An asparagine in a loop of the target, a DUF4440 domain-containing protein from the Chryseobacterium group, sits among the heavy-chain loops of an antibody Fv. Aromatic side chains and a lysine-bearing loop make up much of the remaining site.

Target sequence: MGSIKLLDAYLQDNDEKIVDILQPDVSFGHSNGWIQSFEDFKKDFSSKKVTYREIQQTELSEIKKYKNTVSIRRKIKVSGTYKNQDFEMKLALLEIWIRKNAVWKLWSRQSVEIKP

Starting Fv: VH: QITLKESGPTLVKPTQTLTLTCTFSGFSDSLGISGASWIRQPPGKALEWLASIYAGGSKYNNPSLKSRLTVTKDTSKNQVVLTMTNMDPVDTATYYCARTLPVSRFSSILEIWGQGTLVTVSS VL: DIQMTQSPSSLSTSVGDRVTITCRASQDIDDDLAWYQQKPGKAPKLLIYAASTLQSGVASRFSGSGSGTDFTFTISSLQPEDVATYFCQQSIFNRFTFGQGTKLEIK

The two are predicted to dock like this:
């Protein structure tokens, strides 16, 4: 729960501490089917190819635990810039978090745009 | 090697609905993994994007034609179908389908194109 | 909508010459630009994507450069088989727009 708020805060603040809550083999799937690797994410994040002005969680619909793994389904409204152009969209998210050494880290996220 | 082939009528009358099918061949799971786009080229004119459908089912239509276009896919048949309503003589063009690969969260390339099919709209 | 403007609309030159075609975007598209070759009676073929990345299997005489709004496509030494129409294309925010094309001929 706290790690989700940290993720969104780090994204909004462009805070490089975000790497501390990501698995080294994390991947981010996008609506068009692009799978963004950890290295792709770090490159885009540090270069500010994408920035997030606001991330608002609008729904937390499911939390499932199994041992040291948590599966979360939530919806967010997000605004920001991509390649210096403004965007605003709603996303449905599936996030997989793994606990290792008492630290929860994001292992996978799939996002799907809600409504064209 | 992946290949794409467009099929459907080559002549339609004004007001009719056009249905075109794009068939992928060359490996068994092509539409489960990749997207497809429809593009047209009127004689002597520029290419115009019509619609895209991606592996996960996300769809995007050209907003200037939005209510006229429907794109669907059937991964079991490796087919993508374009439906375009209320055809008009200005819609006469060669219609292409293309394999669409995302290269970023908001950008894609048209990696492999079909040969195209000329559709004439005439009374 | 982002509009793509190509220059020139046609070009006639000799084998071995350097060919340059430009494409201008109406808005900053960073490096989200691709170049296609369409030979007469055939489907378009992808040559270059991400402004400067050569597609696999494409001859090294083809190159691309630019970012933002101004992009250049170059053939370092024109060959007879390069007679075609060349198009630029952008796809930011999942919308594709194309340049009007440049028809290349050999004298």
């Amino acid at each position: 729960m706290g790690s989700i708020k940290l993720l969104d805060a780090y994204l909004q603040d462009n805070d490089e501490k975000i790497v501390d809550i990501l698995q080294p083999d994390v991947s981010f799937g996008h609506s068009n089917g692009w799978i963004q690797s950890f290295e792709d994410f770090k490159k885009d994040f540090s270069s500010k190819k994408v920035t997030y002005r606001e991330i608002q969680q609008t729904e937390l619909s499911e939390i499932k635990k199994y041992k040291n793994t948590v599966s979360i389904r939530r919806k967010i409204k997000v605004s920001g810039t991509y390649k210096n152009q403004d965007f605003e969209m709603k996303l449905a998210l599936l996030e997989i978090w793994i606990r290792k050494n008492a630290v929860w880290k994001l292992w996978s996220r799939q996002s799907v745009e809600i409504k064209p | 090697q992946i290949t794409l082939k467009e099929s459907g009528p080559t002549l339609v009358k004004p007001t009719q609905t056009l249905t075109l099918t794009c068939t992928f061949s060359g490996f068994s799971d092509s539409l489960g993994i990749s997207g497809a786009s429809w593009i047209r080229q009127p004689p002597g004119k520029a290419l115009e994007w019509l619609a895209s459908i991606y592996a996960g089912g996300s769809k995007y239509n050209n907003p200037s034609l939005k209510s006229r276009l429907t794109v669907t896919k059937d991964t079991s048949k490796n087919q993508v179908v374009l439906t375009m309503t209320n055809m008009d003589p200005v819609d006469t063009a060669t219609y292409y389908c293309a394999r669409t690969l995302p290269v970023s969260r908001f950008s894609s390339i048209l990696e492999i194109w079909g040969q195209g099919t000329l559709v004439t709209v005439s009374s | 909508d982002i509009q793509m403007t190509q220059s020139p609309s046609s070009l006639s030159t000799s084998v071995g010459d350097r060919v340059t075609i430009t494409c201008r975007a109406s808005q900053d598209i960073d490096d989200d630009l691709a170049w296609y070759q369409q030979k007469p009676g055939k489907a378009p073929k992808l040559l270059i994507y991400a402004a400067s990345t050569l597609q696999s299997g494409v001859a090294s005489r083809f190159s691309g450069s630019g970012s933002g709004t101004d992009f250049t496509f170059t053939i370092s030494s024109l060959q007879p088989e390069d007679v075609a129409t060349y198009f630029c294309q952008q796809s930011i925010f999942n919308r594709f727009t194309f340049g009007q094309g440049t028809k290349l001929e050999i004298k």

Structures and binding changes alike are computed rather than measured, with each outcome reflecting how a structure prediction model rates that variant's interface. Antibody residues are marked HC (heavy chain) or LC (light chain) and numbered sequentially along each chain; unmarked residues are the target's. Each candidate is compared with its parent, the best design so far.

## HC position 103

What does HC V103L do in CDR-H3?

Predicted binding is about the same, so the parent stays. The valine only grazes Trp34, while the leucine hydrogen-bonds to it through the backbone, a contact that needs no larger side chain.

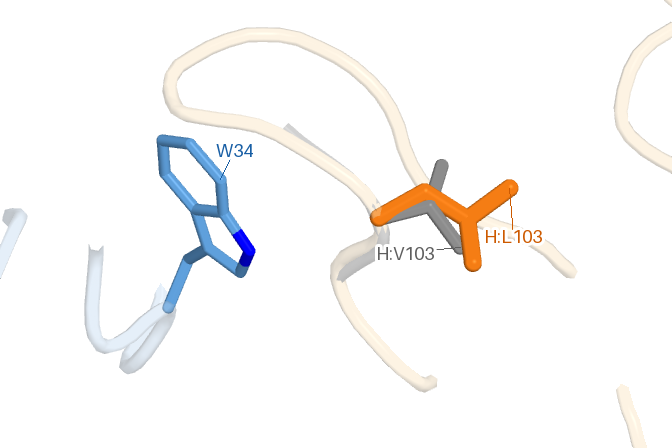
HC V103L beside Trp34, with the old side chain gray, the new one orange and the target blue. The close-ups each come from a single predicted structure, whose polar contacts are dashed; some don't hold up in repeat predictions, and the text doesn't count them.

## HC 106 and LC 31

How does a candidate with HC F106L and LC D31G fare?

It is far less likely to bind, by the model, and is dropped. In the parent, HC Phe106 rests against Tyr82 and Met89, and LC Asp31 forms a salt bridge with Lys83. Losing the ring or the charge could be responsible, but the candidate cannot be placed reliably on the target.

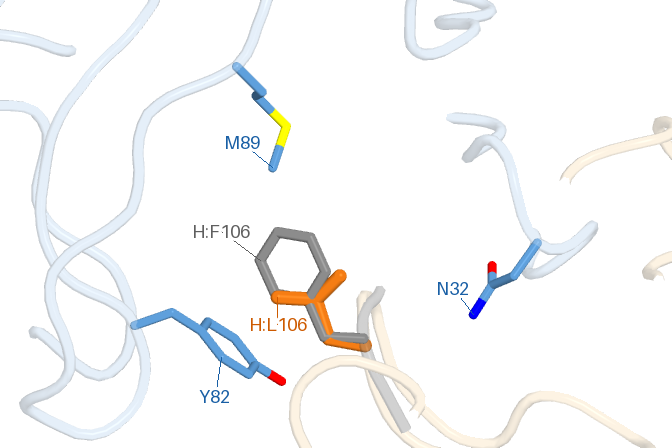
HC F106L with Asn32, Tyr82 and Met89.

## HC 103 and LC 32

What follows when HC V103Y and LC D32W introduce aromatic rings?

The candidate is predicted to bind far worse, and neither mutation is kept. HC Val103 only skims Trp34, whereas LC Asp32 pairs with the charge of Lys83. Added bulk or the missing charge may be to blame, though there is no trustworthy modelled complex to tell which.

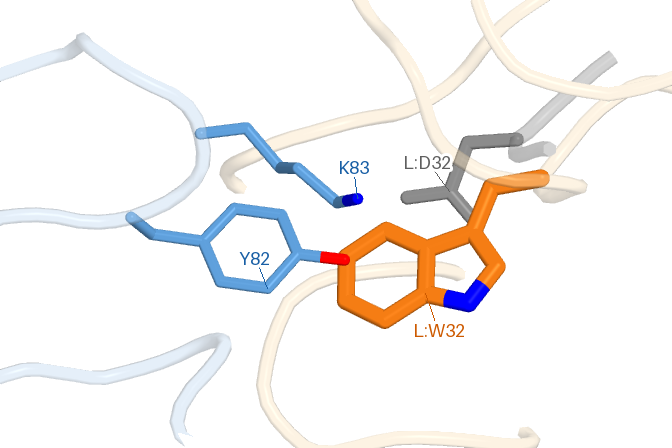
LC D32W with Tyr82 and Lys83.

## Leucine at LC 92

Does LC I92L in CDR-L3 make a difference?

Predicted binding hardly moves, and the isoleucine stays. Leucine keeps the packing against Tyr82 but gives up Lys83, while HC Ser58 settles against Ser31. Either hydrophobic shape seems acceptable here.

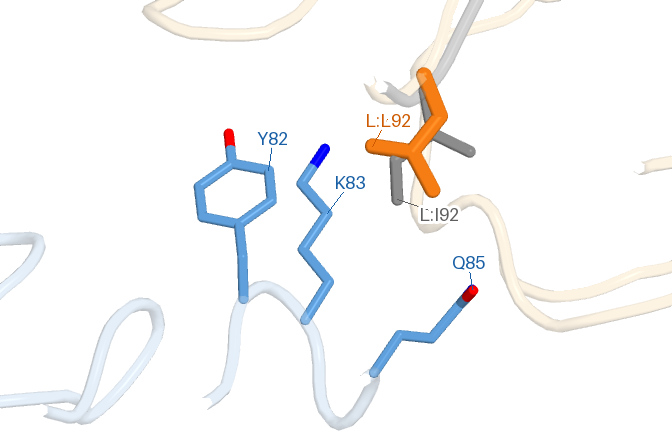
LC I92L with Tyr82, Lys83 and Gln85.

## Arginine at LC 92

And what about a charge at that position, LC I92R?

This candidate is less likely to bind, by the model, and is set aside. Arginine still lies against Lys83 and adds a hydrogen bond to Gln85, but it leaves Tyr82, and neighbouring LC Phe93 loses its packing with Tyr82 and Phe87. The polar gain apparently fails to repay the hydrophobic loss.

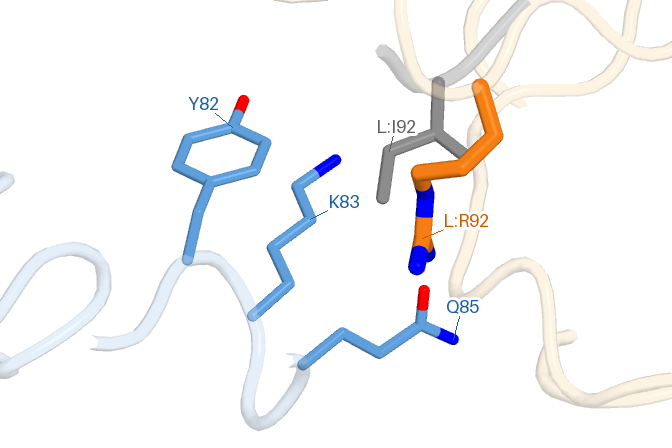
LC I92R with Tyr82, Lys83 and Gln85.

## HC position 56

What happens when HC G56F puts a ring into CDR-H2?

The candidate is predicted to bind better and becomes the parent. Glycine has no consistent contact, whereas phenylalanine reaches Gly33 and Gln110. Since Gly33 has no side chain, it plausibly leaves a surface that a flat ring can cover. Elsewhere, LC Gln27 gains a hydrogen bond to Gln85.

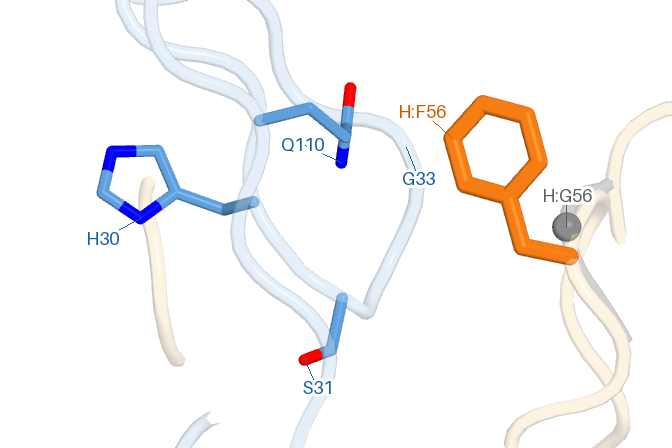
HC G56F with His30, Ser31, Gly33 and Gln110.

## LC position 29

How does LC I29Q in CDR-L1 affect the design?

By the model, it is more likely to bind, and the mutation is carried forward. The local contacts do not explain this: isoleucine's backbone hydrogen bond to Lys83 gives way to a glancing touch. The effect may be indirect, as LC Gln27 now lies against Gln85 and LC Asp32 forms a salt bridge with Lys49.

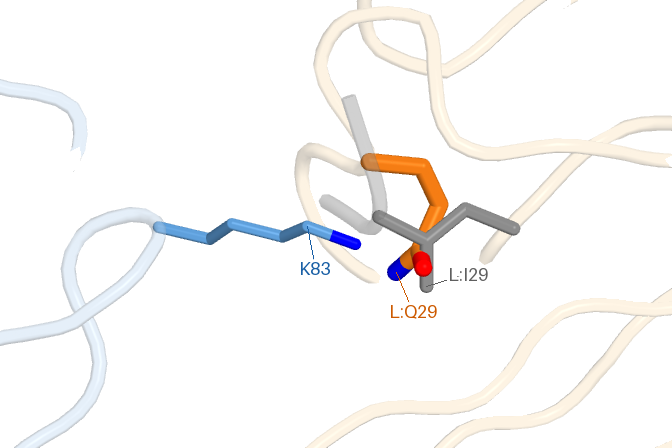
LC I29Q beside Lys83.

## CDR-H2 and the light chain

What comes of combining HC F56L, HC S58T, LC I92L and the reversion LC Q29I?

The candidate is predicted to bind about as well as the parent, which stays. HC Leu56 keeps Gly33 but loses Gln110, while HC Thr58 turns a faint contact with Ser31 into packing and a hydrogen bond to its backbone. LC Ile29 and LC Leu92 let go of Lys83, although LC Asp30 and LC Asp31 gain salt bridges to it. LC Asp32 loses its bridge to Lys49. Gains and losses may simply cancel.

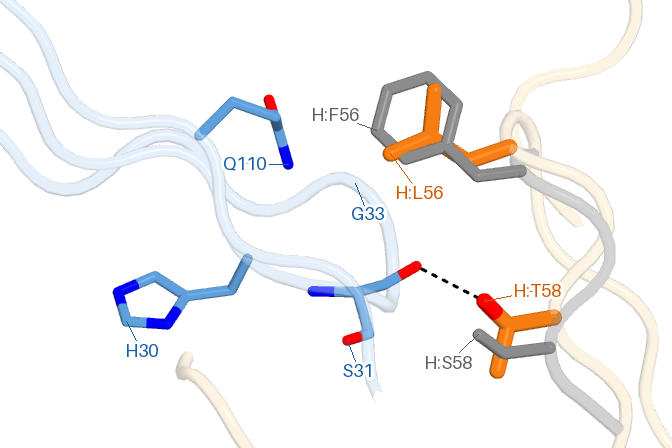
HC F56L and HC S58T with His30, Ser31, Gly33 and Gln110.

## CDR-H3 and CDR-L3

Where do HC P102A, HC S104G, LC I92L and LC F93L lead together?

This candidate is predicted to bind far worse and is discarded. HC Ala102 preserves the contacts with Asn32 and Trp34, and LC Leu92 those with Tyr82 and Lys83. However, HC Gly104 lacks the hydroxyl that bonds to Tyr82, though HC Ser107 picks up such a bond. LC Leu93 loses the ring's packing against Tyr82, Gln85 and Phe87. Removing proline and adding glycine may also loosen CDR-H3, but no single cause is isolated.

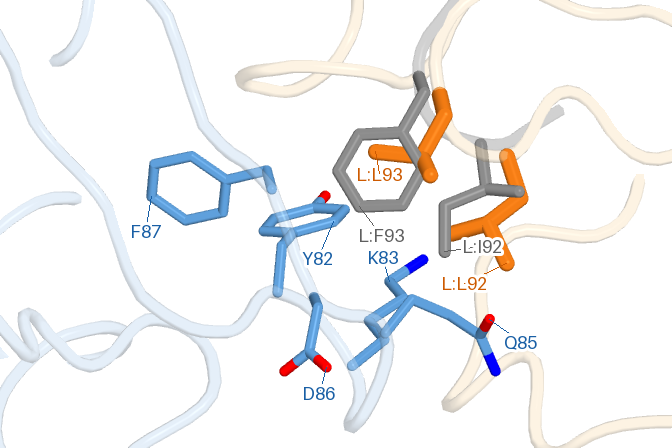
LC I92L and LC F93L with Tyr82, Lys83, Gln85, Asp86 and Phe87.

## The heavy-chain loops and LC 93

What is the result of HC I33K, HC S58T, HC R105Q and LC F93L?

The candidate is more likely to bind, by the model, and all four mutations enter the parent. HC Lys33, like the isoleucine, makes no lasting contact. HC Thr58 nestles against Ser31 and bonds to its backbone. HC Gln105 retains His30, Trp34 and the backbone bond to Asn32, but sheds arginine's contacts with Gln36, Val50, Tyr52 and Tyr82. LC Leu93 holds Tyr82 and Gln85 without Phe87.

Elsewhere, HC Ser107 bonds to Tyr82 and LC Asp31 pairs with Lys83, while the bridges to Lys49 vanish. These mixed changes do not clearly explain the gain, but they show that LC F93L is tolerated in this company.

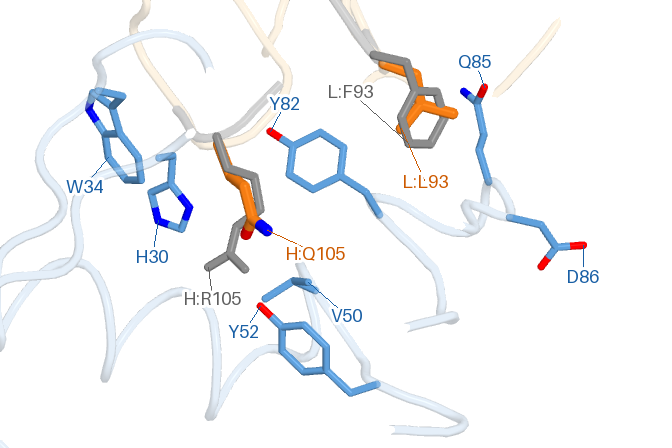
HC R105Q and LC F93L with His30, Trp34, Val50, Tyr52, Tyr82, Gln85 and Asp86.

## HC position 32

Does HC G32P in CDR-H1 change anything?

The model finds it about equally likely to bind, so the parent is retained. Proline restricts the backbone, but neither residue is in regular contact with the target, which may be why the swap matters little.

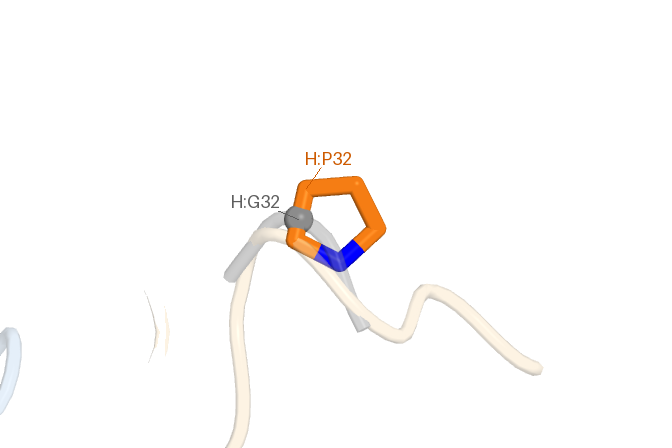
HC G32P, with no target residue near enough to draw.

## HC 56 and 102

How do HC F56Y and HC P102L perform as a pair?

The candidate is predicted to bind worse and is not kept. The ring at HC 56 trades Gln110 for Gly33, and HC Leu102 adds Gly33 to proline's contacts with Asn32 and Trp34. Despite extra packing elsewhere, hydrogen bonds from HC Tyr60 to Glu113 and from HC Ser107 to Tyr82 disappear. Either larger side chain might nudge the loops out of position.

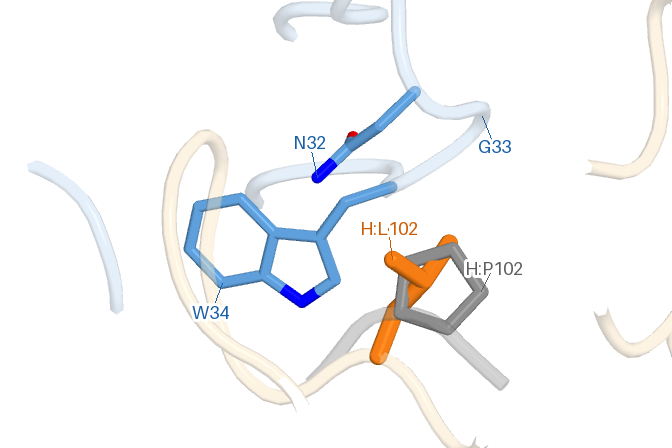
HC P102L with Asn32, Gly33 and Trp34.

## HC 60 and LC 94

What do the charges introduced by HC Y60R and LC N94E do?

The candidate is predicted to bind better and takes over as parent. HC Arg60 replaces tyrosine's hydrogen bond to Glu113 with a salt bridge. LC Glu94 hydrogen-bonds to Asn32, which the shorter asparagine only brushes. Both pairings are chemically complementary, and either or both could account for the gain.

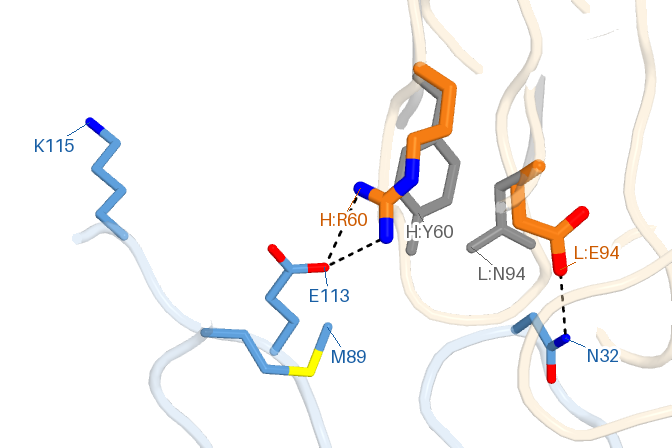
HC Y60R and LC N94E with Asn32, Met89, Glu113 and Lys115.

## HC position 108

What is the effect of HC S108Y in CDR-H3?

By the model, the candidate is far less likely to bind, so serine remains. Tyrosine packs against Asn32 and hydrogen-bonds to it, where serine scarcely reaches. Yet LC Glu94 loses its own bond to Asn32, HC Gln105 loses one to Tyr52, and HC Arg60 ends up near the similarly charged Lys115. The ring probably crowds an occupied space and shifts its neighbours.

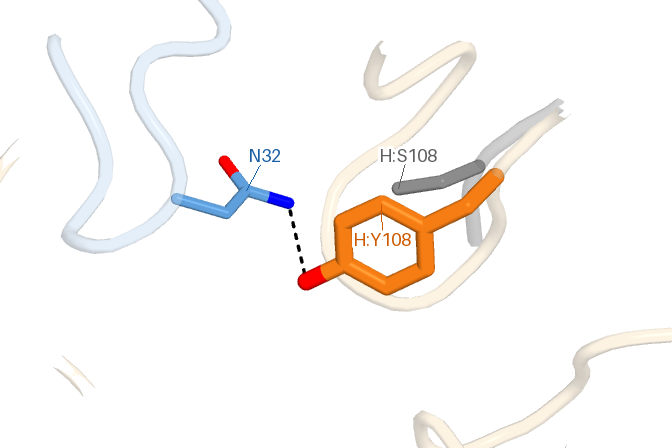
HC S108Y beside Asn32.

## What the target wants

The best design carries HC I33K, G56F, S58T, Y60R and R105Q with LC I29Q, F93L and N94E. It is predicted to bind far better than the starting Fv, and its interface is modelled with confidence.

Final Fv: VH: QITLKESGPTLVKPTQTLTLTCTFSGFSDSLGKSGASWIRQPPGKALEWLASIYAFGTKRNNPSLKSRLTVTKDTSKNQVVLTMTNMDPVDTATYYCARTLPVSQFSSILEIWGQGTLVTVSS VL: DIQMTQSPSSLSTSVGDRVTITCRASQDQDDDLAWYQQKPGKAPKLLIYAASTLQSGVASRFSGSGSGTDFTFTISSLQPEDVATYFCQQSILERFTFGQGTKLEIK

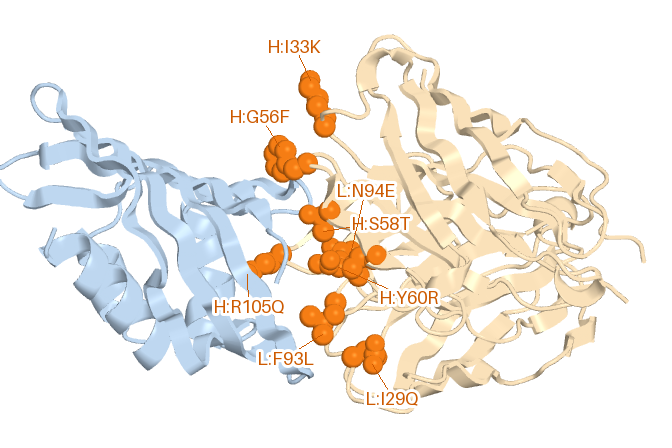
The final complex, with the target pale blue, the Fv pale orange and the mutated side chains as orange spheres.

Around Asn32 and Trp34, the predictions favor close packing from HC Tyr54, HC Pro102 and HC Gln105. Asn32 also takes hydrogen bonds from LC Glu94 and the backbones of HC Ser104 and HC Gln105. Nearby, they favor a hydrophobic side chain at HC 56 over Gly33 and, tested only alongside LC Glu94, a positive one at HC 60 facing Glu113.

Around Tyr82, the favored design keeps a ring at HC 106, a hydroxyl at HC 104 and hydrophobic residues at LC 92 and 93, with the CDR-L1 aspartates beside Lys83.

The predictions argue against arginine at LC 92 and a bulky ring at HC 108. Less certainly, since those mutations come in combinations, they discourage replacing HC Pro102, HC Ser104, HC Phe106, LC Asp31 or LC Asp32.